Designing a nanobody against a tetratricopeptide repeat protein

The target is a tetratricopeptide repeat group 5 domain-containing protein from Bacilli, or possibly one domain of it: MSSEELEDALLGLGSTYRTLGEYEKSKQIFLKGMETYPDNKAIQTFYAMTLYNLKEHSKAMEILLNCLTETTKDPAILSYRKAIDFYSNQLDRLWK

The starting binder is a nanobody of 112 residues: EVQLVESGGGLVQAGGSLRLSCVASGIGAVLEVMAWYRQPPGNERDWVATIGDDITYYADSVKGRFTVSRDNAKNTLYLQMNSLEPEDTATYYCWDILRDIWGQGTLVTVSS

Predicted starting complex, target first:
Amino acid sequence: MSSEELEDALLGLGSTYRTLGEYEKSKQIFLKGMETYPDNKAIQTFYAMTLYNLKEHSKAMEILLNCLTETTKDPAILSYRKAIDFYSNQLDRLWK
Amino acid sequence: EVQLVESGGGLVQAGGSLRLSCVASGIGAVLEVMAWYRQPPGNERDWVATIGDDITYYADSVKGRFTVSRDNAKNTLYLQMNSLEPEDTATYYCWDILRDIWGQGTLVTVSS
Repeated sequence: MSSEELEDALLGLGSTYRTLGEYEKSKQIFLKGMETYPDNKAIQTFYAMTLYNLKEHSKAMEILLNCLTETTKDPAILSYRKAIDFYSNQLDRLWK
Repeated sequence: EVQLVESGGGLVQAGGSLRLSCVASGIGAVLEVMAWYRQPPGNERDWVATIGDDITYYADSVKGRFTVSRDNAKNTLYLQMNSLEPEDTATYYCWDILRDIWGQGTLVTVSS
């Protein structure tokens, strides 16, 4: 038995709870999934979807932007990595 | 505090069946998201099955042979193991995934 099977089961269970509207259960499953599989970007992405449903929009965006800069091979996006990382946890901040 | 206690392990011939139980006790002992793991002798723990409400997932090696279920009135998680093979020999553990609580395990030995 491989750790990939549990990884897929946790992602599936968390996503199923989200689509059923059980957002807090979904969040708890995805938090456990990220603790167990910290390098799995799919779990992080689905976690952000659940955070969106919980109205934690700023945190959801931060996670997705970090996933984007960490996984992209697009040279245009990479050229802005420092800026994306800088704004990712302060999207609501005003710059005057 | 929640405690998990497994039972039902033993010696069984290949092709046989066993039913394992995992009883949750303590203040706030409610089965939510539970799993079964097994540790073959001299090997690492392997995931067997996960259950949340009516949603179940199984490792490929046990699909069609093992069934996880629960009785919420008794705070008991079950693992029905059919068509057992010597490769199923292991100490079986239940795991409360969200609370990160493990039982002490119950030994299953499948002889040829």

The site is helical. Target Leu6, Ala9, Gly12, Leu13 and Ile29 offer a nonpolar surface, alongside Tyr17 and the charged Glu5, Lys25 and Lys32. Numbering runs sequentially along each chain and follows no antibody scheme. All structures and binding outcomes here are computed, not measured. Each design is made from, and compared with, the best one so far, called the reference.

Binder Asp100, in CDR3, forms a salt bridge with target Lys32. Does glutamate in place of Asp100 impair binding? Yes, predicted binding is severely impaired. The variant cannot be placed reliably on the target. Since the charge is unchanged, side-chain length probably matters.

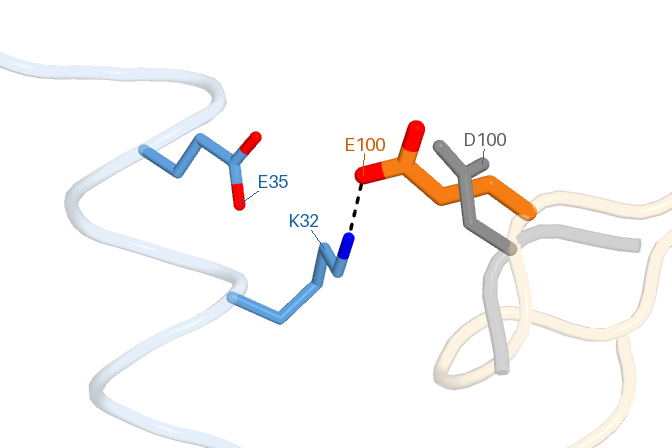
Glutamate (orange) in place of binder Asp100 (gray), with target Lys32 and Glu35 in blue. In every panel, a dashed line is a polar contact in that particular model; some don't hold up in repeat predictions, and the text doesn't count them.

Binder Asp53, in CDR2, rests against target Tyr17, hydrogen-bonds to it and pairs with target Lys25. Would methionine in place of Asp53 give a better binder? No, a far worse one is predicted. Its position on the target is uncertain, perhaps because methionine cannot supply the carboxylate's polar contacts.

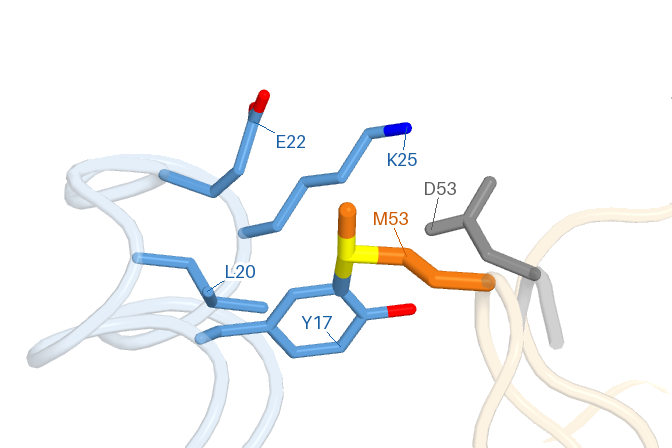
Methionine in place of binder Asp53, with target Tyr17, Leu20, Glu22 and Lys25.

Binder Ile55, in CDR2, lies against target Leu13, Thr16 and Tyr17. With phenylalanine in place of Ile55, is binding predicted to drop? Yes, sharply. No dependable complex emerges. Both residues are nonpolar, so the ring may be too large or too flat for this spot.

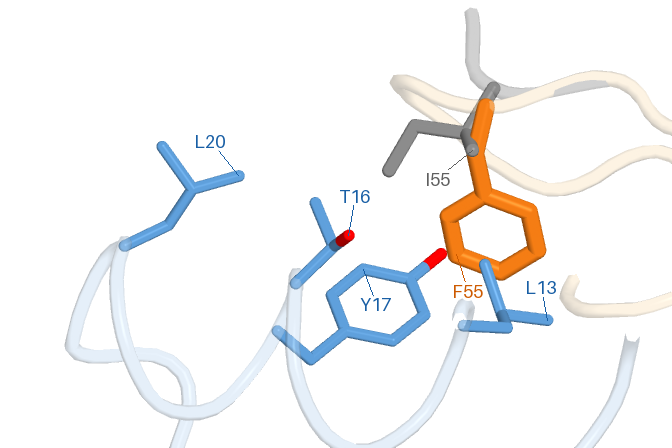
Phenylalanine in place of binder Ile55, overlaid on the reference pose, with target Leu13, Thr16, Tyr17 and Leu20.

Does leucine in place of Asp53, the binder's partner for target Tyr17 and Lys25, strengthen, weaken or preserve binding? It weakens it, by this prediction, and leaves the binding geometry unclear. Like methionine, leucine offers no charge to the lysine, a likely reason for the loss.

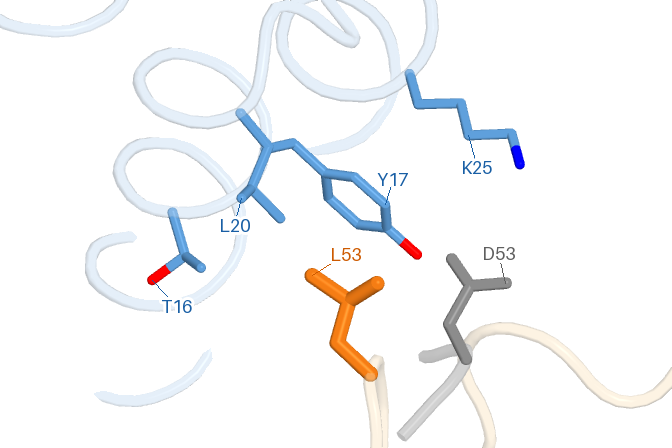
Leucine in place of binder Asp53, with target Thr16, Tyr17, Leu20 and Lys25.

Binder Ala59, in CDR2, only grazes target Glu5. With histidine in place of Ala59, does the nanobody bind more or less tightly? Less tightly, as modelled, and with no well-defined placement. The added bulk may be unwelcome, but so slight a contact explains little.

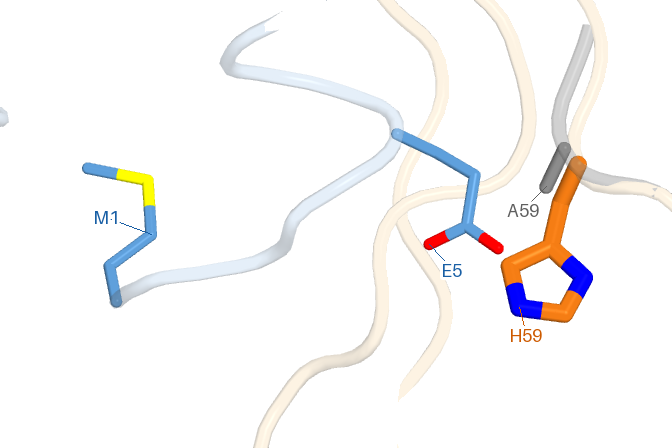
Histidine in place of binder Ala59, with target Met1 and Glu5.

Binder Trp95, in CDR3, leans on target Lys32. What is the predicted effect of phenylalanine in place of Trp95? Improvement, and this design becomes the reference. Phe95 makes no lasting contact with the target, so its contacts do not explain the gain. The smaller ring might let the loop settle more comfortably.

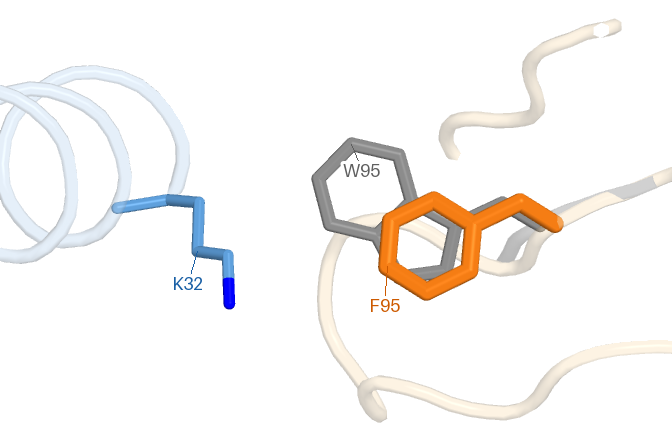
Phenylalanine in place of binder Trp95, with target Lys32.

Binder Ile97, in CDR3, touches target Lys32 and makes a backbone hydrogen bond to it. Does valine in place of Ile97 impair binding? No, predicted binding improves, and valine is carried forward. Val97 meets target Leu10 and binder Leu98 gains contact with target Lys32. Binder Asp60 also parts from target Glu5, giving up packing and a backbone hydrogen bond but separating two negative charges. The shorter side chain may allow a shift that eases this repulsion.

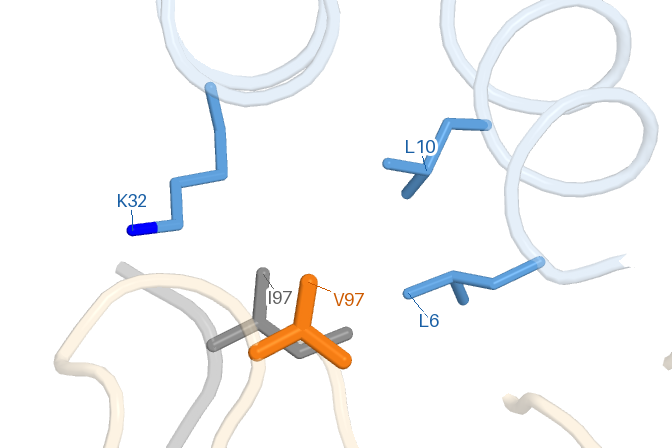
Valine in place of binder Ile97, with target Leu6, Leu10 and Lys32.

Binder Gly52, in CDR2, brushes target Leu13 and Tyr17, while binder Leu98, in CDR3, lies on target Gln28 and Lys32. Would tyrosine in place of Gly52, together with glutamate in place of Leu98, make a better binder? No, the prediction is much worse, with no trustworthy bound arrangement. Crowding at 52 or lost nonpolar contact at 98 could be responsible, and this design cannot separate them.

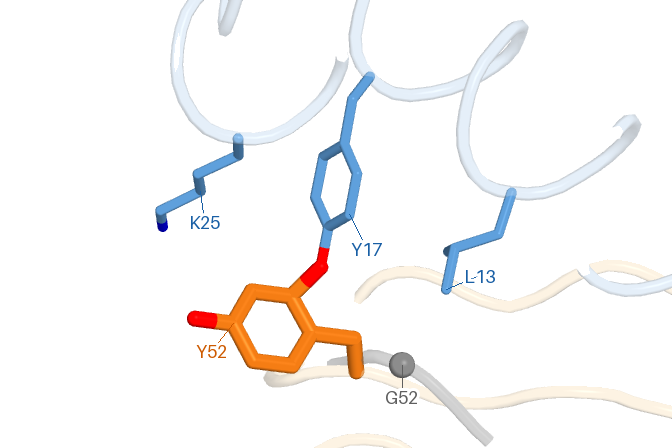
Tyrosine in place of binder Gly52, with target Leu13, Tyr17 and Lys25.

Suppose the only substitution is methionine in place of Gly52, where the binder skims target Leu13 and Tyr17. Is binding expected to fall? Yes, steeply. The nanobody finds no clear position, which suggests there is little room for a long side chain here.

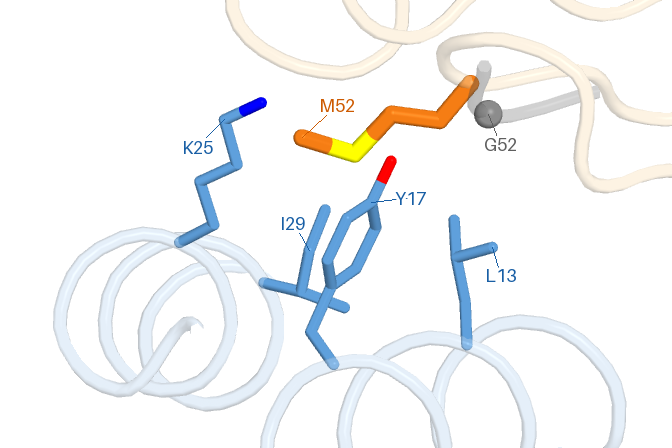
Methionine in place of binder Gly52, with target Leu13, Tyr17, Lys25 and Ile29.

Binder Tyr57, in CDR2, covers target Ala9, Gly12 and Leu13 and hydrogen-bonds to the backbone of the last two. Does leucine in place of Tyr57 strengthen, weaken or preserve binding? It greatly weakens computed binding, and the complex becomes uncertain. Glycine leaves a flat patch on a helix, which a ring probably covers better than branched leucine, though the hydrogen bonds are also forfeited.

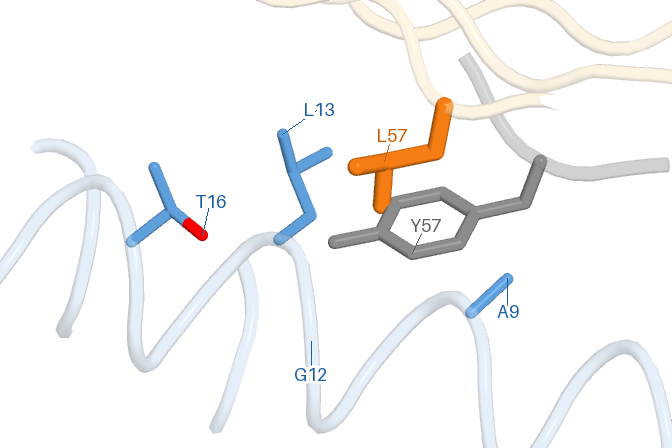
Leucine in place of binder Tyr57, with target Ala9, Gly12, Leu13 and Thr16.

Binder Tyr57 still sits on that patch, and binder Leu98 on target Gln28 and Lys32. With phenylalanine in place of both Tyr57 and Leu98, is binding tighter or looser? Tighter, by prediction, and this design becomes the reference. Phe57 keeps the contacts with target Ala9, Gly12 and Leu13 without the hydrogen bonds, while Phe98 reaches target Ile29 as well as Gln28 and Lys32. Broader nonpolar contact may explain the gain, but neither substitution can be credited alone.

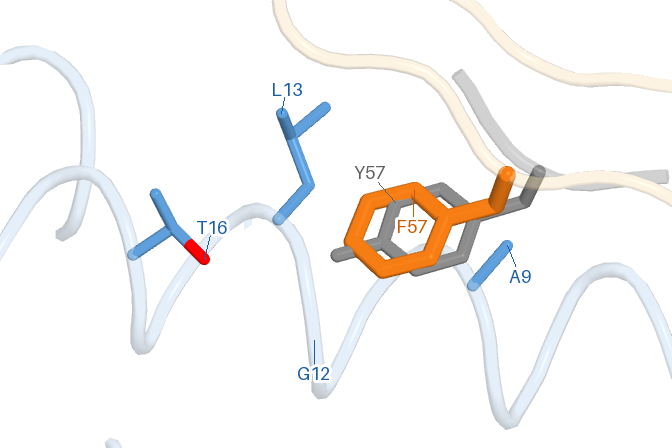
Phenylalanine in place of binder Tyr57, with target Ala9, Gly12, Leu13 and Thr16.

In this reference, binder Gly52 makes a backbone hydrogen bond to target Tyr17. Does tyrosine in place of Gly52, by itself, impair binding? Yes, modelled binding suffers heavily. Tyr52 touches target Leu13, Tyr17 and Ile29, but the hydrogen bond disappears, binder Val33 leaves target Leu13, and binder Asp53 no longer rests against target Tyr17. The ring seems to wedge its neighbours away.

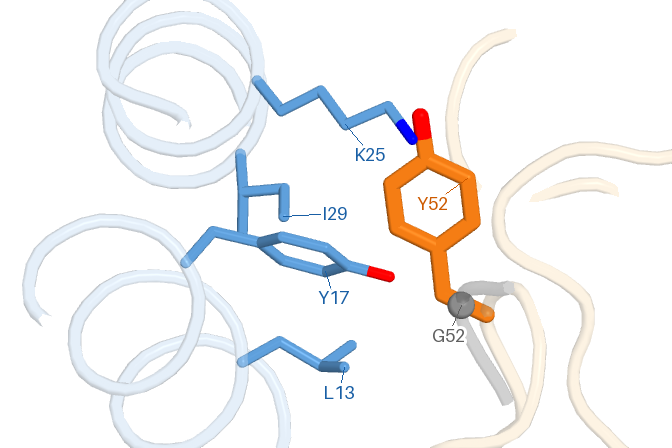
Tyrosine in place of binder Gly52, with target Leu13, Tyr17, Lys25 and Ile29.

Binder Phe57 lies across target Ala9, Gly12 and Leu13. Would leucine in place of Phe57 yield a better binder? No, a much poorer one is predicted, without a convincing fit. No hydroxyl is lost this time, which points to the aromatic ring as the feature that matters.

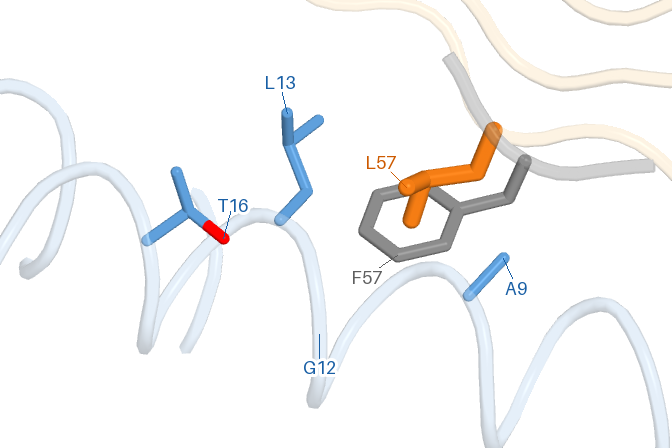
Leucine in place of binder Phe57, with target Ala9, Gly12, Leu13 and Thr16.

Binder Gly52 bonds through its backbone to target Tyr17, and binder Phe98 spans target Gln28, Ile29 and Lys32. With alanine in place of Gly52 and leucine in place of Phe98, is binding predicted to drop? Yes, it is. Ala52 touches target Leu13 but lacks the hydrogen bond, and Leu98 keeps target Gln28 and Lys32 but misses Ile29. Either loss could contribute.

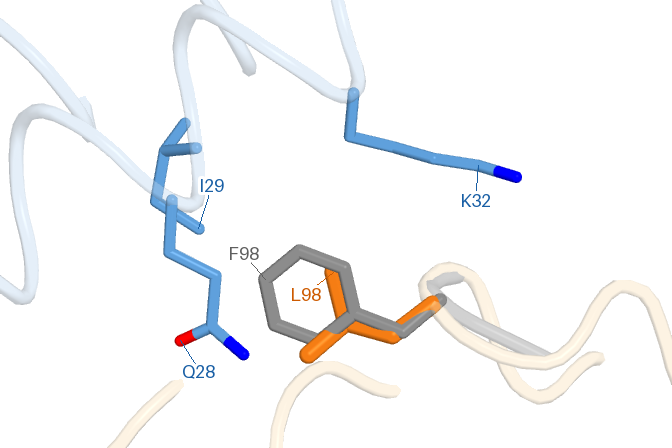
Leucine in place of binder Phe98, with target Gln28, Ile29 and Lys32.

Binder Ile55 still nestles against target Leu13, Thr16 and Tyr17. In the present reference, does phenylalanine in place of Ile55 strengthen, weaken or preserve binding? It weakens predicted binding greatly, again with no reliable placement. A similar result in two backgrounds suggests a local mismatch in shape.

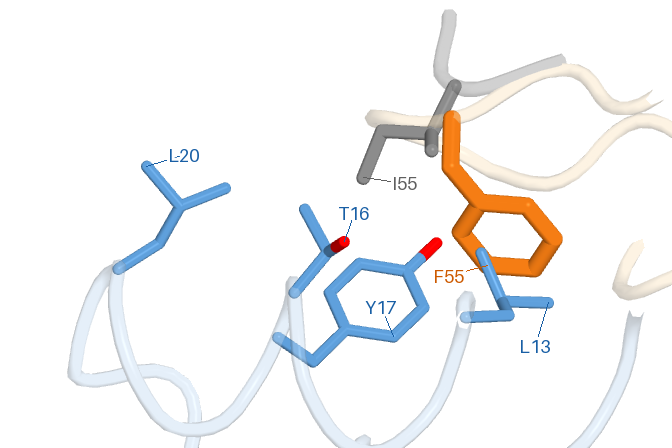
Phenylalanine in place of binder Ile55, overlaid on the reference pose, with target Leu13, Thr16, Tyr17 and Leu20.

Binder Asp53 holds target Tyr17 through packing and through backbone and side-chain hydrogen bonds, and bridges to target Lys25. With serine in place of Asp53, does the nanobody bind more or less strongly? Less strongly, as computed. Ser53 keeps those hydrogen bonds but loses the packing and the salt bridge, and binder Gly52 loses its own bond to Tyr17. Hydrogen bonding alone apparently cannot replace the carboxylate.

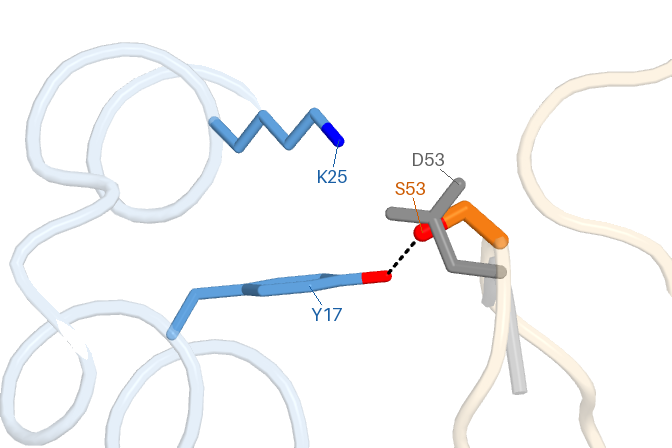
Serine in place of binder Asp53, with target Tyr17 and Lys25.

Binder Val33, in CDR1, touches target Leu13 and Ile29. In brief, what is the predicted effect of phenylalanine in place of Val33? A large decline. Phe33 keeps target Ile29 but trades Leu13 for Tyr17, and binder Phe98 loses its hold on Ile29. The larger side chain probably disturbs the packing around it.

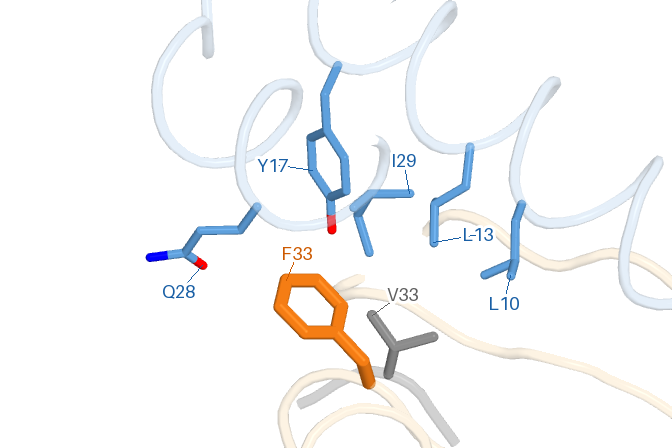
Phenylalanine in place of binder Val33, with target Leu10, Leu13, Tyr17, Gln28 and Ile29.

The best design overall has phenylalanine in place of Tyr57, Trp95 and Leu98, and valine in place of Ile97. It is predicted to bind far better than the starting nanobody, and its interface is modelled with confidence.

Its sequence is: EVQLVESGGGLVQAGGSLRLSCVASGIGAVLEVMAWYRQPPGNERDWVATIGDDITFYADSVKGRFTVSRDNAKNTLYLQMNSLEPEDTATYYCFDVFRDIWGQGTLVTVSS

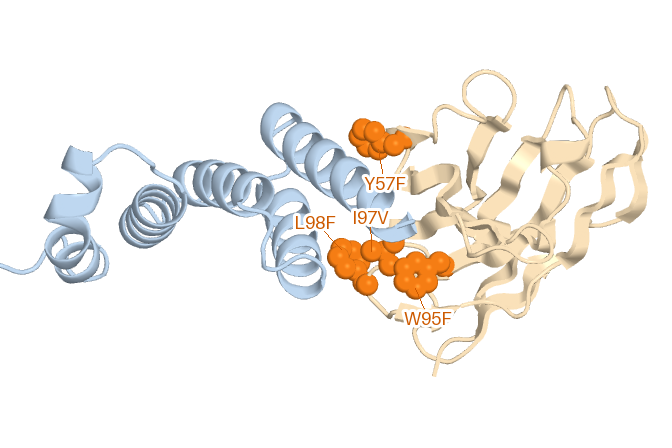
The final complex, with the target pale blue, the binder pale orange and the side chains that differ from the start as orange spheres.

What does this target want from a binder? The predictions favor a closely fitted CDR2: glycine at 52 beside target Tyr17, aspartate at 53 for target Tyr17 and Lys25, isoleucine at 55 against target Leu13, Thr16 and Tyr17, and an aromatic ring at 57 over target Gly12, with no hydroxyl required. Compact binder Val33 covers target Leu13 and Ile29, while binder Trp47 and Thr50, neither of them varied, cover target Leu6 and Ala9.

In CDR3, the predictions favor the smaller Phe95 and Val97, along with Asp100 for target Lys32. Binder Phe98 over target Gln28, Ile29 and Lys32 also appears suitable, though it is never tested alone. They argue against added bulk at binder positions 33, 52, 55 and 59, loss of the charge at 53, leucine at 57, and a longer acidic side chain at 100.